# Editing a nanobody against a DUF2750 domain-containing protein

Target, a DUF2750 domain-containing protein from Microbacteriaceae (possibly one domain of it): MKSLKIDLEVEDPNEPPAIDVHYEWTQFALWMSGKYGYGNLDGHEIGLSAELVQDLCEWGDRADAVFPADDPASFELSDGFLQEGYELAQRVRAELPAEWVVTAWNPVLGSNVELSLES

Starting nanobody (VHH): QVQLVETGGGLVQPGGSLRLSCTASGFTFSNHGMHWVRQAPGKGLEWLSSINYNGGKTSYADSVKGRFTISRDNAKNTLYLQMNSLQPDDTAVYFCARLMFYGGKAILDYWGQGTQVTVSS

Co-folded model of the target and the binder:
């Protein structure tokens, strides 16, 4: 697994660290912002388990495998794929400390939402 | 603000070559996959090539495969298209673009103003 060099320019040290979980073609699934900087991450640098990092990567790889790079505007991610992403985001939320804000697309609601820790 | 600026177009004879550049600002270029598209007069947009965030994966439309090469230099925030063996049918305005998913839909959310390529005797 290849680590990215992340631009760690801190925008506001009082802004919470945040992770948005979403698919982009050939990118890692995690998009960091806030206190610790901005970047596209596989998850190792923020302490996610190797199993979760692997599952996030495999999720993205499945969409990459069918991405119509010669006609990108025709591509639409299924609700099933987005639901899998949401379930992965729940695992990301569970593994990160409470100070982190974790967001993902909720295909039932049709919007990006903040995820809560399990009670 | 996001800006994409294409340069390097011009008039070239059939069989000739051009190298297009696209300079990006206003976003973290090295975090995004990038695309080249073109629009011939009176026609719709044609996707040409894509490159992932670090250049490790590329893709090409059949119409340009083997003749065009996409590349990027993340240190310079610049996307390139090397175009060889140009033919009159390659005459178009060429744009670089960024693609993002919003929910399940892929959208080319930012485009440059384009650079004209004309292939003519």
């Amino acid at each position: 697994m290849k680590s990215l060099k992340i631009d760690l320019e801190v925008e506001d040290p009082n802004e919470p660290p945040a992770i948005d979980v979403h698919y982009e073609w050939t990118q890692f699934a995690l998009w960091m912002s806030g206190k610790y900087g901005y970047g596209n991450l596989d998850g190792h640098e923020i302490g996610l388990s190797a199993e979760l990092v692997q599952d996030l990567c495999e999720w993205g790889d499945r969409a990459d495998a069918v991405f119509p790079a010669d006609d990108p505007a025709s591509f639409e991610l299924s609700d099933g794929f987005l639901q899998e992403g949401y379930e992965l985001a729940q695992r990301v939320r569970a593994e990160l400390p409470a100070e982190w804000v974790v967001t993902a697309w909720n295909p039932v609601l049709g919007s990006n939402v903040e995820l809560s820790l399990e009670s | 603000q996001v800006q994409l600026v294409e340069t390097g177009g011009g008039l070239v004879q059939p069989g000739g070559s051009l190298r297009l550049s696209c300079t990006a600002s206003g976003f973290t270029f090295s975090n995004h996959g990038m695309h080249w598209v073109r629009q011939a007069p009176g026609k719709g947009l044609e996707w040409l090539s894509s490159i992932n965030y670090n250049g490790g994966k590329t893709s090409y439309a059949d119409s340009v495969k083997g003749r065009f090469t996409i590349s990027r230099d993340n240190a310079k925030n610049t996307l390139y298209l090397q175009m060889n063996s140009l033919q009159p049918d390659d005459t178009a305005v060429y744009f670089c673009a960024r693609l993002m998913f919003y929910g399940g839909k892929a959208i080319l959310d930012y485009w440059g103003q384009g650079t004209q390529v004309t292939v003519s005797s």

## The site

The site consisted mostly of target loops: the N-terminus, Tyr23 to Gln27, and much of the stretch from Phe67 to Leu77. The target's Lys5, Trp31 and Trp105 lay on strands, and its Pro72 in a helix. In the starting model, the binder's CDR2 rested against target Trp25, Thr26 and Gln27, while Phe101 of CDR3 sat among target Tyr23, Glu24, Phe67, Phe75 and Leu77. Numbering is sequential along each chain and follows no antibody scheme.

All structures and outcomes here were computed predictions, untested by experiment. Each candidate was made from the best design up to that point, called the parent, and compared with it.

## CDR3 beside target Leu77 and Trp105

The first candidate, G103F, was expected to be a far weaker binder than the starting design. Gly103 in the binder's CDR3 had only grazed target Leu77, Leu82 and Trp105. Such hydrophobic neighbours can suit an aromatic ring, but with phenylalanine the nanobody could not be placed reliably. The ring may have needed more room than the loop offered.

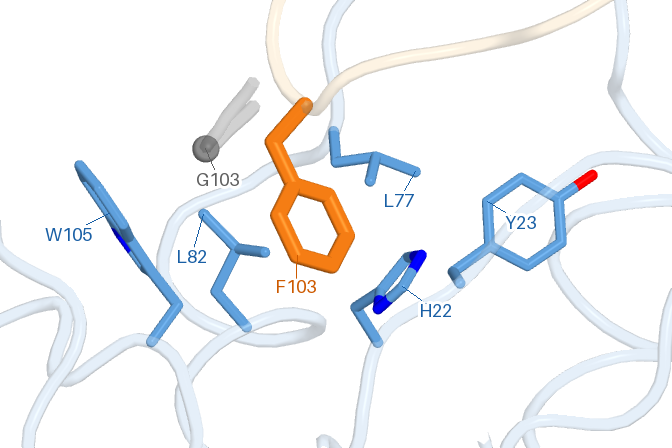
G103F near target Leu77, Leu82 and Trp105, with the old side chain in gray, the new one in orange and target residues in blue. Only one of the repeated predictions is pictured each time, with dashes for its possible hydrogen bonds; only those that persist from model to model count as bonds in the text.

G103W likewise gave a much weaker predicted binder. The glycine's light contacts gave way to an uncertain binding position. Two aromatic residues with the same result suggested that bulk was poorly tolerated here.

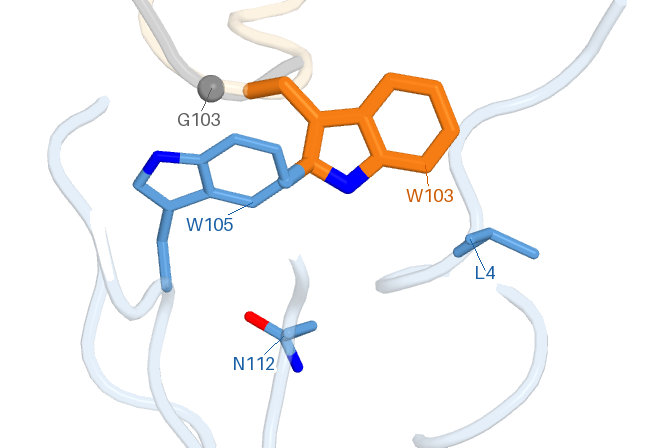
G103W with target Leu4, Trp105 and Asn112.

## CDR1 and CDR2 around target Trp25

With S50D, the nanobody was expected to bind far more weakly. Its Ser50, in CDR2, had lain against target Trp25, and the aspartate version had no dependable pose. A carboxylate is costly to strip of water, and an indole ring probably offered little in return.

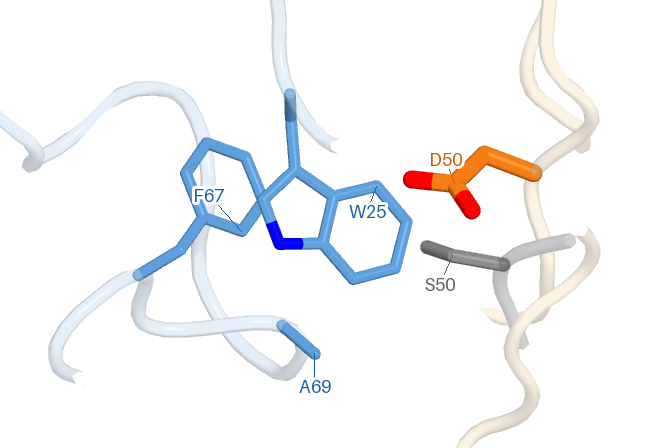
S50D beside target Trp25, Phe67 and Ala69.

The double edit N31T/K57G was also predicted to make a much weaker binder. In the parent, Asn31 of CDR1 had brushed target Gln27, Trp31, Gly39 and Asn40, and Lys57 of CDR2 had leaned on target Thr26. Threonine added a branch near the backbone and glycine removed a side chain, so either could have unsettled its loop. No trustworthy complex emerged, and the two effects could not be separated.

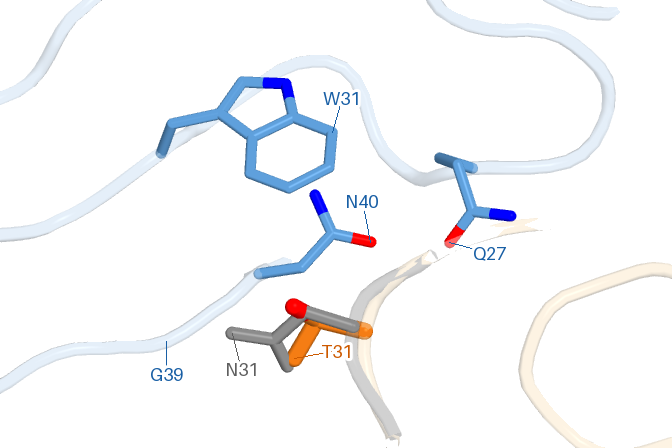
N31T, with the variant laid onto the parent's pose, near target Gln27, Trp31, Gly39 and Asn40.

H35Y/S59T was expected to be a stronger binder and became the parent. His35 in the binder's CDR1 had contacted target Trp25, whereas Tyr35 hydrogen-bonded to the backbone of target Ala69 and packed against that residue and Pro72. Binder position 59 only skimmed target Ala69, as either serine or threonine. Elsewhere, binder Asn31 gained a hydrogen bond to target Lys5 and binder Ala106 met target Phe67, while binder Leu99 and Met100 lost their packing on target Pro72 and Glu24, respectively. Tyrosine's longer ring and terminal hydroxyl offered a plausible explanation, although neither edit was tried alone.

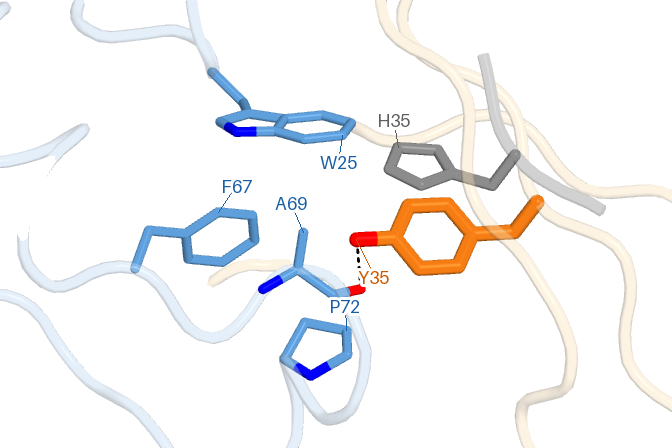
H35Y among target Trp25, Phe67, Ala69 and Pro72.

A weaker binder was predicted for I51F. Ile51 in CDR2 had scarcely reached target Trp25. With phenylalanine the pose shifted: the backbone at this position bonded to target Gln27, and binder Tyr35 and Trp47 engaged target Trp25. However, binder Asn31 lost its hydrogen bonds to target Lys5 and Gln27 and its packing on target Trp31. The new contacts apparently did not repay those losses.

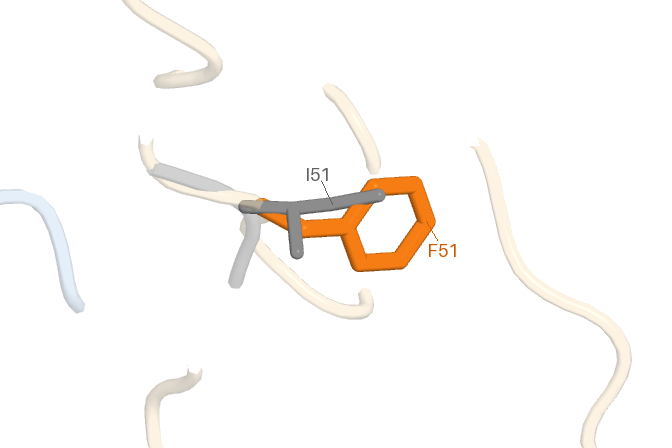
I51F, with the old binder laid onto the new pose and no target residue close enough to be drawn.

K57T was expected to strengthen binding and was carried forward. In this parent, the binder's Lys57 lay against target Trp25, and threonine kept that contact, so the contacts did not explain the gain. One possibility was that a short, uncharged side chain provided the same packing with less flexibility to give up.

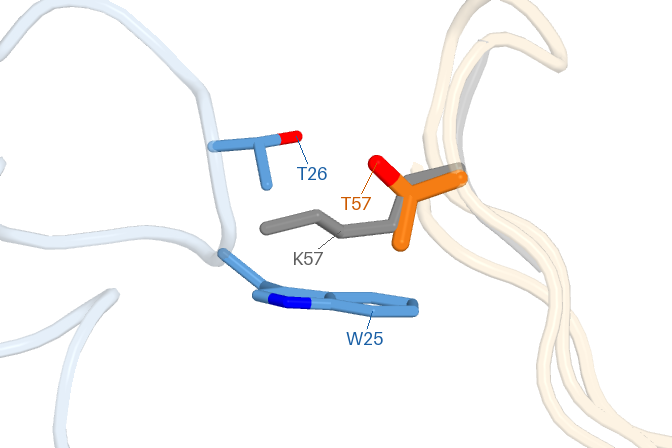
K57T next to target Trp25 and Thr26.

## CDR1 and CDR2 from the target's N-terminus to Thr26

The N54F candidate was expected to be a weaker binder. Asn54 in CDR2 had been in marginal contact with target Met1 and Ser3, and phenylalanine kept only a faint touch on Met1. The edit probably left a hydrophobic ring exposed at an edge better suited to a polar group.

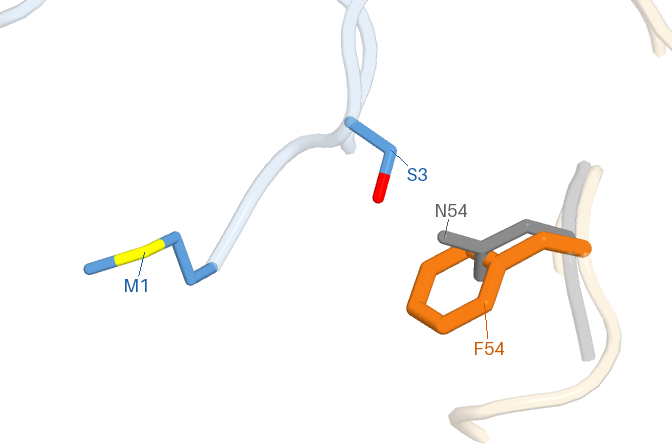
N54F near target Met1 and Ser3.

S30Y produced a stronger predicted binder and was kept. The backbone of Ser30 in CDR1 already hydrogen-bonded to target Lys5. Tyrosine preserved that bond and added packing against the lysine, although binder Asn52 lost its packing on target Thr26. An aromatic ring can lie along the hydrocarbon part of a lysine, which may have reinforced the existing polar contact.

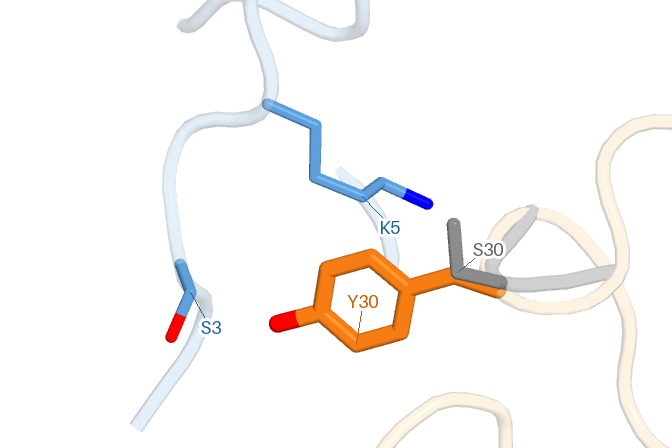
S30Y with target Ser3 and Lys5.

For G33I, the expectation was a weaker binder. Gly33 in CDR1 had hardly touched target Trp25, and isoleucine packed against it. The binder's CDR2 contacts changed too: Asn52 and Thr57 gained target Thr26, and Thr59 gained target Trp25. In exchange, binder Asn31, Asn52 and Tyr53 lost packing on target Trp31, Trp25 and Thr26, respectively. Filling the space seemed to have displaced neighbours that already fitted well.

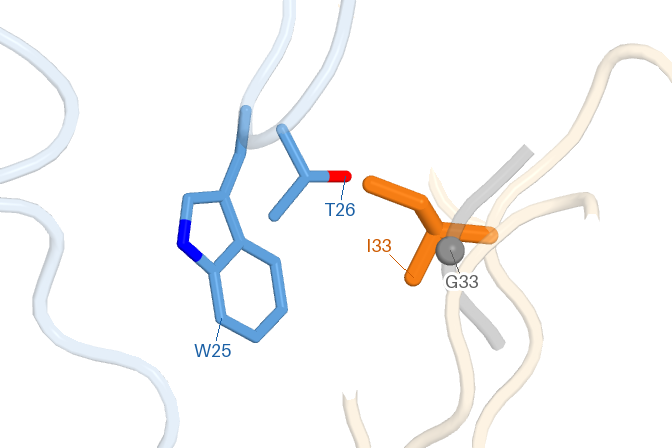
G33I beside target Trp25 and Thr26.

## CDR3 and CDR1 across the site

G103P was expected to be a stronger binder and became the parent. Where glycine had only skirted target Leu77, Leu82 and Trp105, the binder's Pro103 packed against Trp105. Binder Asn54 gained hydrogen bonds to target Ser3 and the Met1 backbone, and binder Asn52 regained target Thr26. Binder Phe101 gave up its backbone bond to target Glu24 and its packing on target Leu77, and binder Asn31 left target Trp31. Proline's compact ring suits a tryptophan face and restricts the backbone, so it may have steadied CDR3 in a space too tight for phenylalanine or tryptophan.

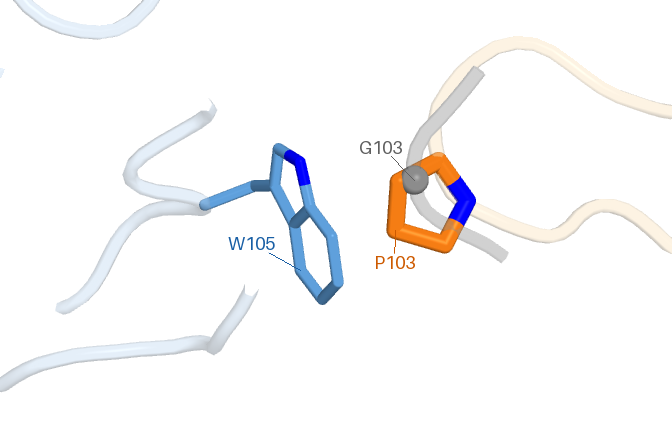
G103P with target Trp105.

Y35Q was predicted to give a far weaker binder. Like the binder's tyrosine, glutamine bonded to the backbone of target Ala69 and touched target Pro72, but it no longer packed on Ala69. Binder Ser50 gained a bond to that same backbone, while binder Asn54 lost its bond to target Met1. The size of the drop suggested that the rigid aromatic ring mattered, and that a hydrogen bond from a flexible side chain could not replace it.

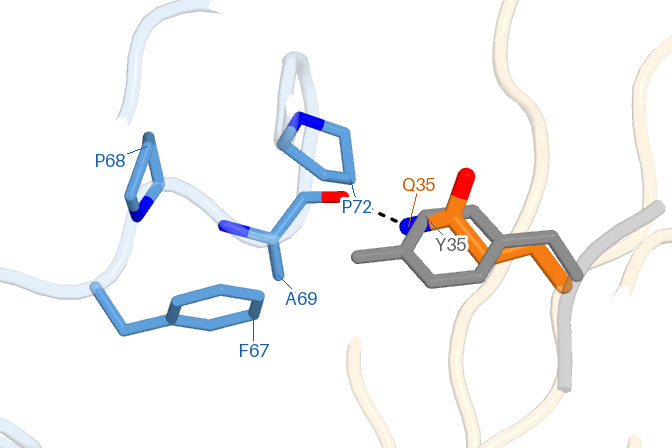
Y35Q among target Phe67, Pro68, Ala69 and Pro72.

K105H left expected binding about the same, and the parent kept its lysine. This CDR3 residue had glanced off target Phe75 and Glu76, and histidine just reached Phe75. Binder Asn31 recovered its packing on target Trp31 without evident benefit. Position 105 appeared too peripheral for this exchange to matter.

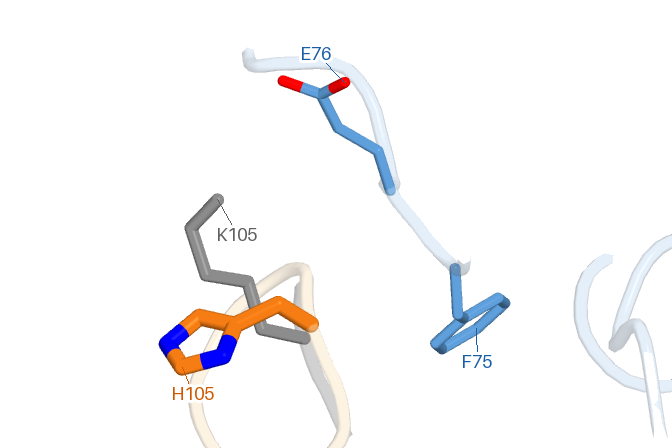
K105H near target Phe75 and Glu76.

N31Q was expected to weaken binding. The binder's Asn31 had hydrogen-bonded to target Lys5 and, through its backbone, to target Gln27. Glutamine retained only the backbone bond, and binder Asn54 also lost its bond to target Met1. The extra methylene probably carried the same amide group out of position.

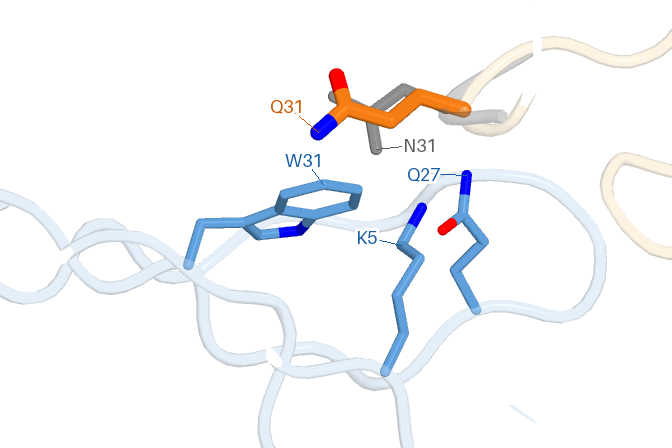
N31Q with target Lys5, Gln27 and Trp31.

## Along the target's Phe67 to Leu77 segment

A much weaker binder was expected from L99W. Leu99 in CDR3 had nestled among target Trp25, Phe67 and Pro72, and with tryptophan no reliable pose was found. Both side chains are hydrophobic, so the likely difficulty was size and shape in a space that leucine already filled.

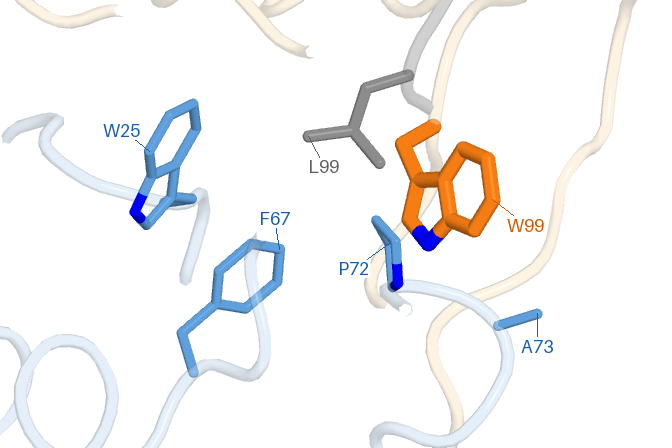
L99W among target Trp25, Phe67, Pro72 and Ala73.

Y35M/P103L was also expected to be a far weaker binder. It removed the binder tyrosine that had engaged target Ala69 and Pro72, together with the proline that had rested on target Trp105, and the resulting complex was uncertain. Methionine lacks the ring and hydroxyl, and leucine is bulkier than proline without restraining the backbone. Either edit, or both, could have been responsible.

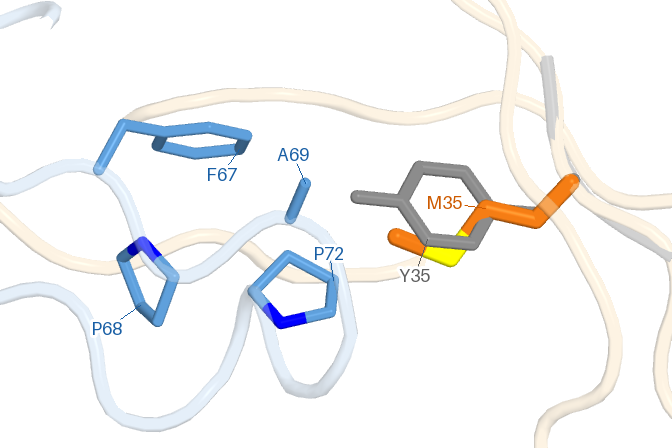
Y35M, with the variant laid onto the parent's pose, near target Phe67, Pro68, Ala69 and Pro72.

With Y30S/G104S, predicted binding was much weaker. Binder Ser30 kept the backbone bond to target Lys5 but lost tyrosine's packing. In CDR3, Ser104 kept glycine's backbone bond to target Leu77, added a hydrogen bond to target Glu76 and packed on both. Binder Asn31 regained target Trp31, and binder Phe101 regained its bond to target Glu24 and its packing on target Leu77. Meanwhile, binder Asn52, Thr59 and Leu99 lost packing on target Thr26, Ala69 and Pro72, respectively. Undoing the favorable S30Y probably contributed, and Ser104 may have strained the loop, but their shares could not be assigned.

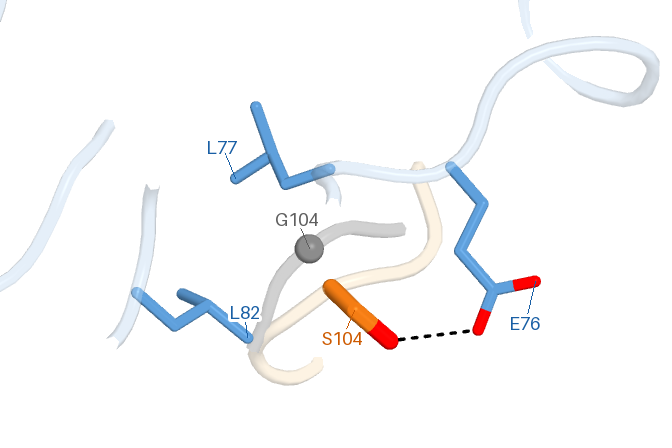
G104S beside target Glu76, Leu77 and Leu82.

## The resulting design

The best design carried S30Y/H35Y/K57T/S59T/G103P. It was expected to be a far stronger binder than the starting nanobody, and its interface was predicted with confidence.

Final sequence: QVQLVETGGGLVQPGGSLRLSCTASGFTFYNHGMYWVRQAPGKGLEWLSSINYNGGTTTYADSVKGRFTISRDNAKNTLYLQMNSLQPDDTAVYFCARLMFYPGKAILDYWGQGTQVTVSS

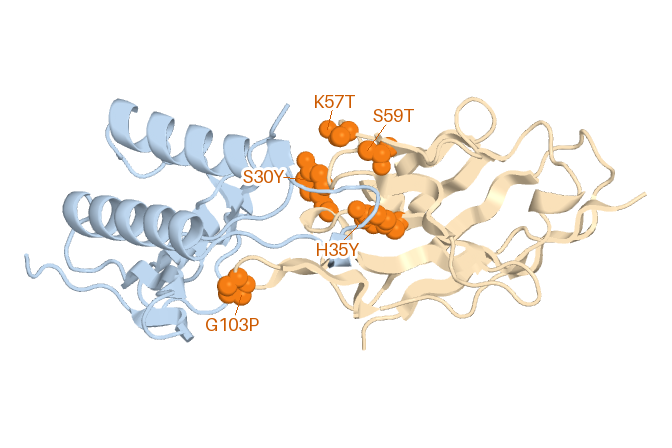
The whole final complex, with the target in pale blue, the binder in pale orange and the side chains that differ from the start as orange spheres.

## What this target wants from a binder

The predictions favored a closely fitted hydrophobic centre. The binder's Leu99 and Phe101 shared target Trp25 and Phe67, and its Ala106 and Leu108 helped cover target Pro72. Binder position 35 did best with tyrosine, which combined ring packing with a hydrogen bond to the backbone of target Ala69. Further along CDR3, the favored arrangement was a compact proline at 103 against target Trp105, followed by Gly104 pairing its backbone with target Leu77.

Toward the target's N-terminus, the predictions favored an aromatic ring at binder position 30 against target Lys5, and short amides at binder positions 31 and 54 for hydrogen bonds to target Lys5, Met1 and Ser3. The binder's Asn52 and Tyr53, never edited, added bonds to target Thr26 and Ser3, and threonine was preferred to lysine at binder position 57.

The predictions disfavored large aromatics at binder positions 51, 54, 99 and 103, a bulky branched residue at 33, a negative charge at 50, and glutamine at 31 or 35. New contacts alone were a poor guide, since several candidates gained them while losing others and were expected to be weaker binders.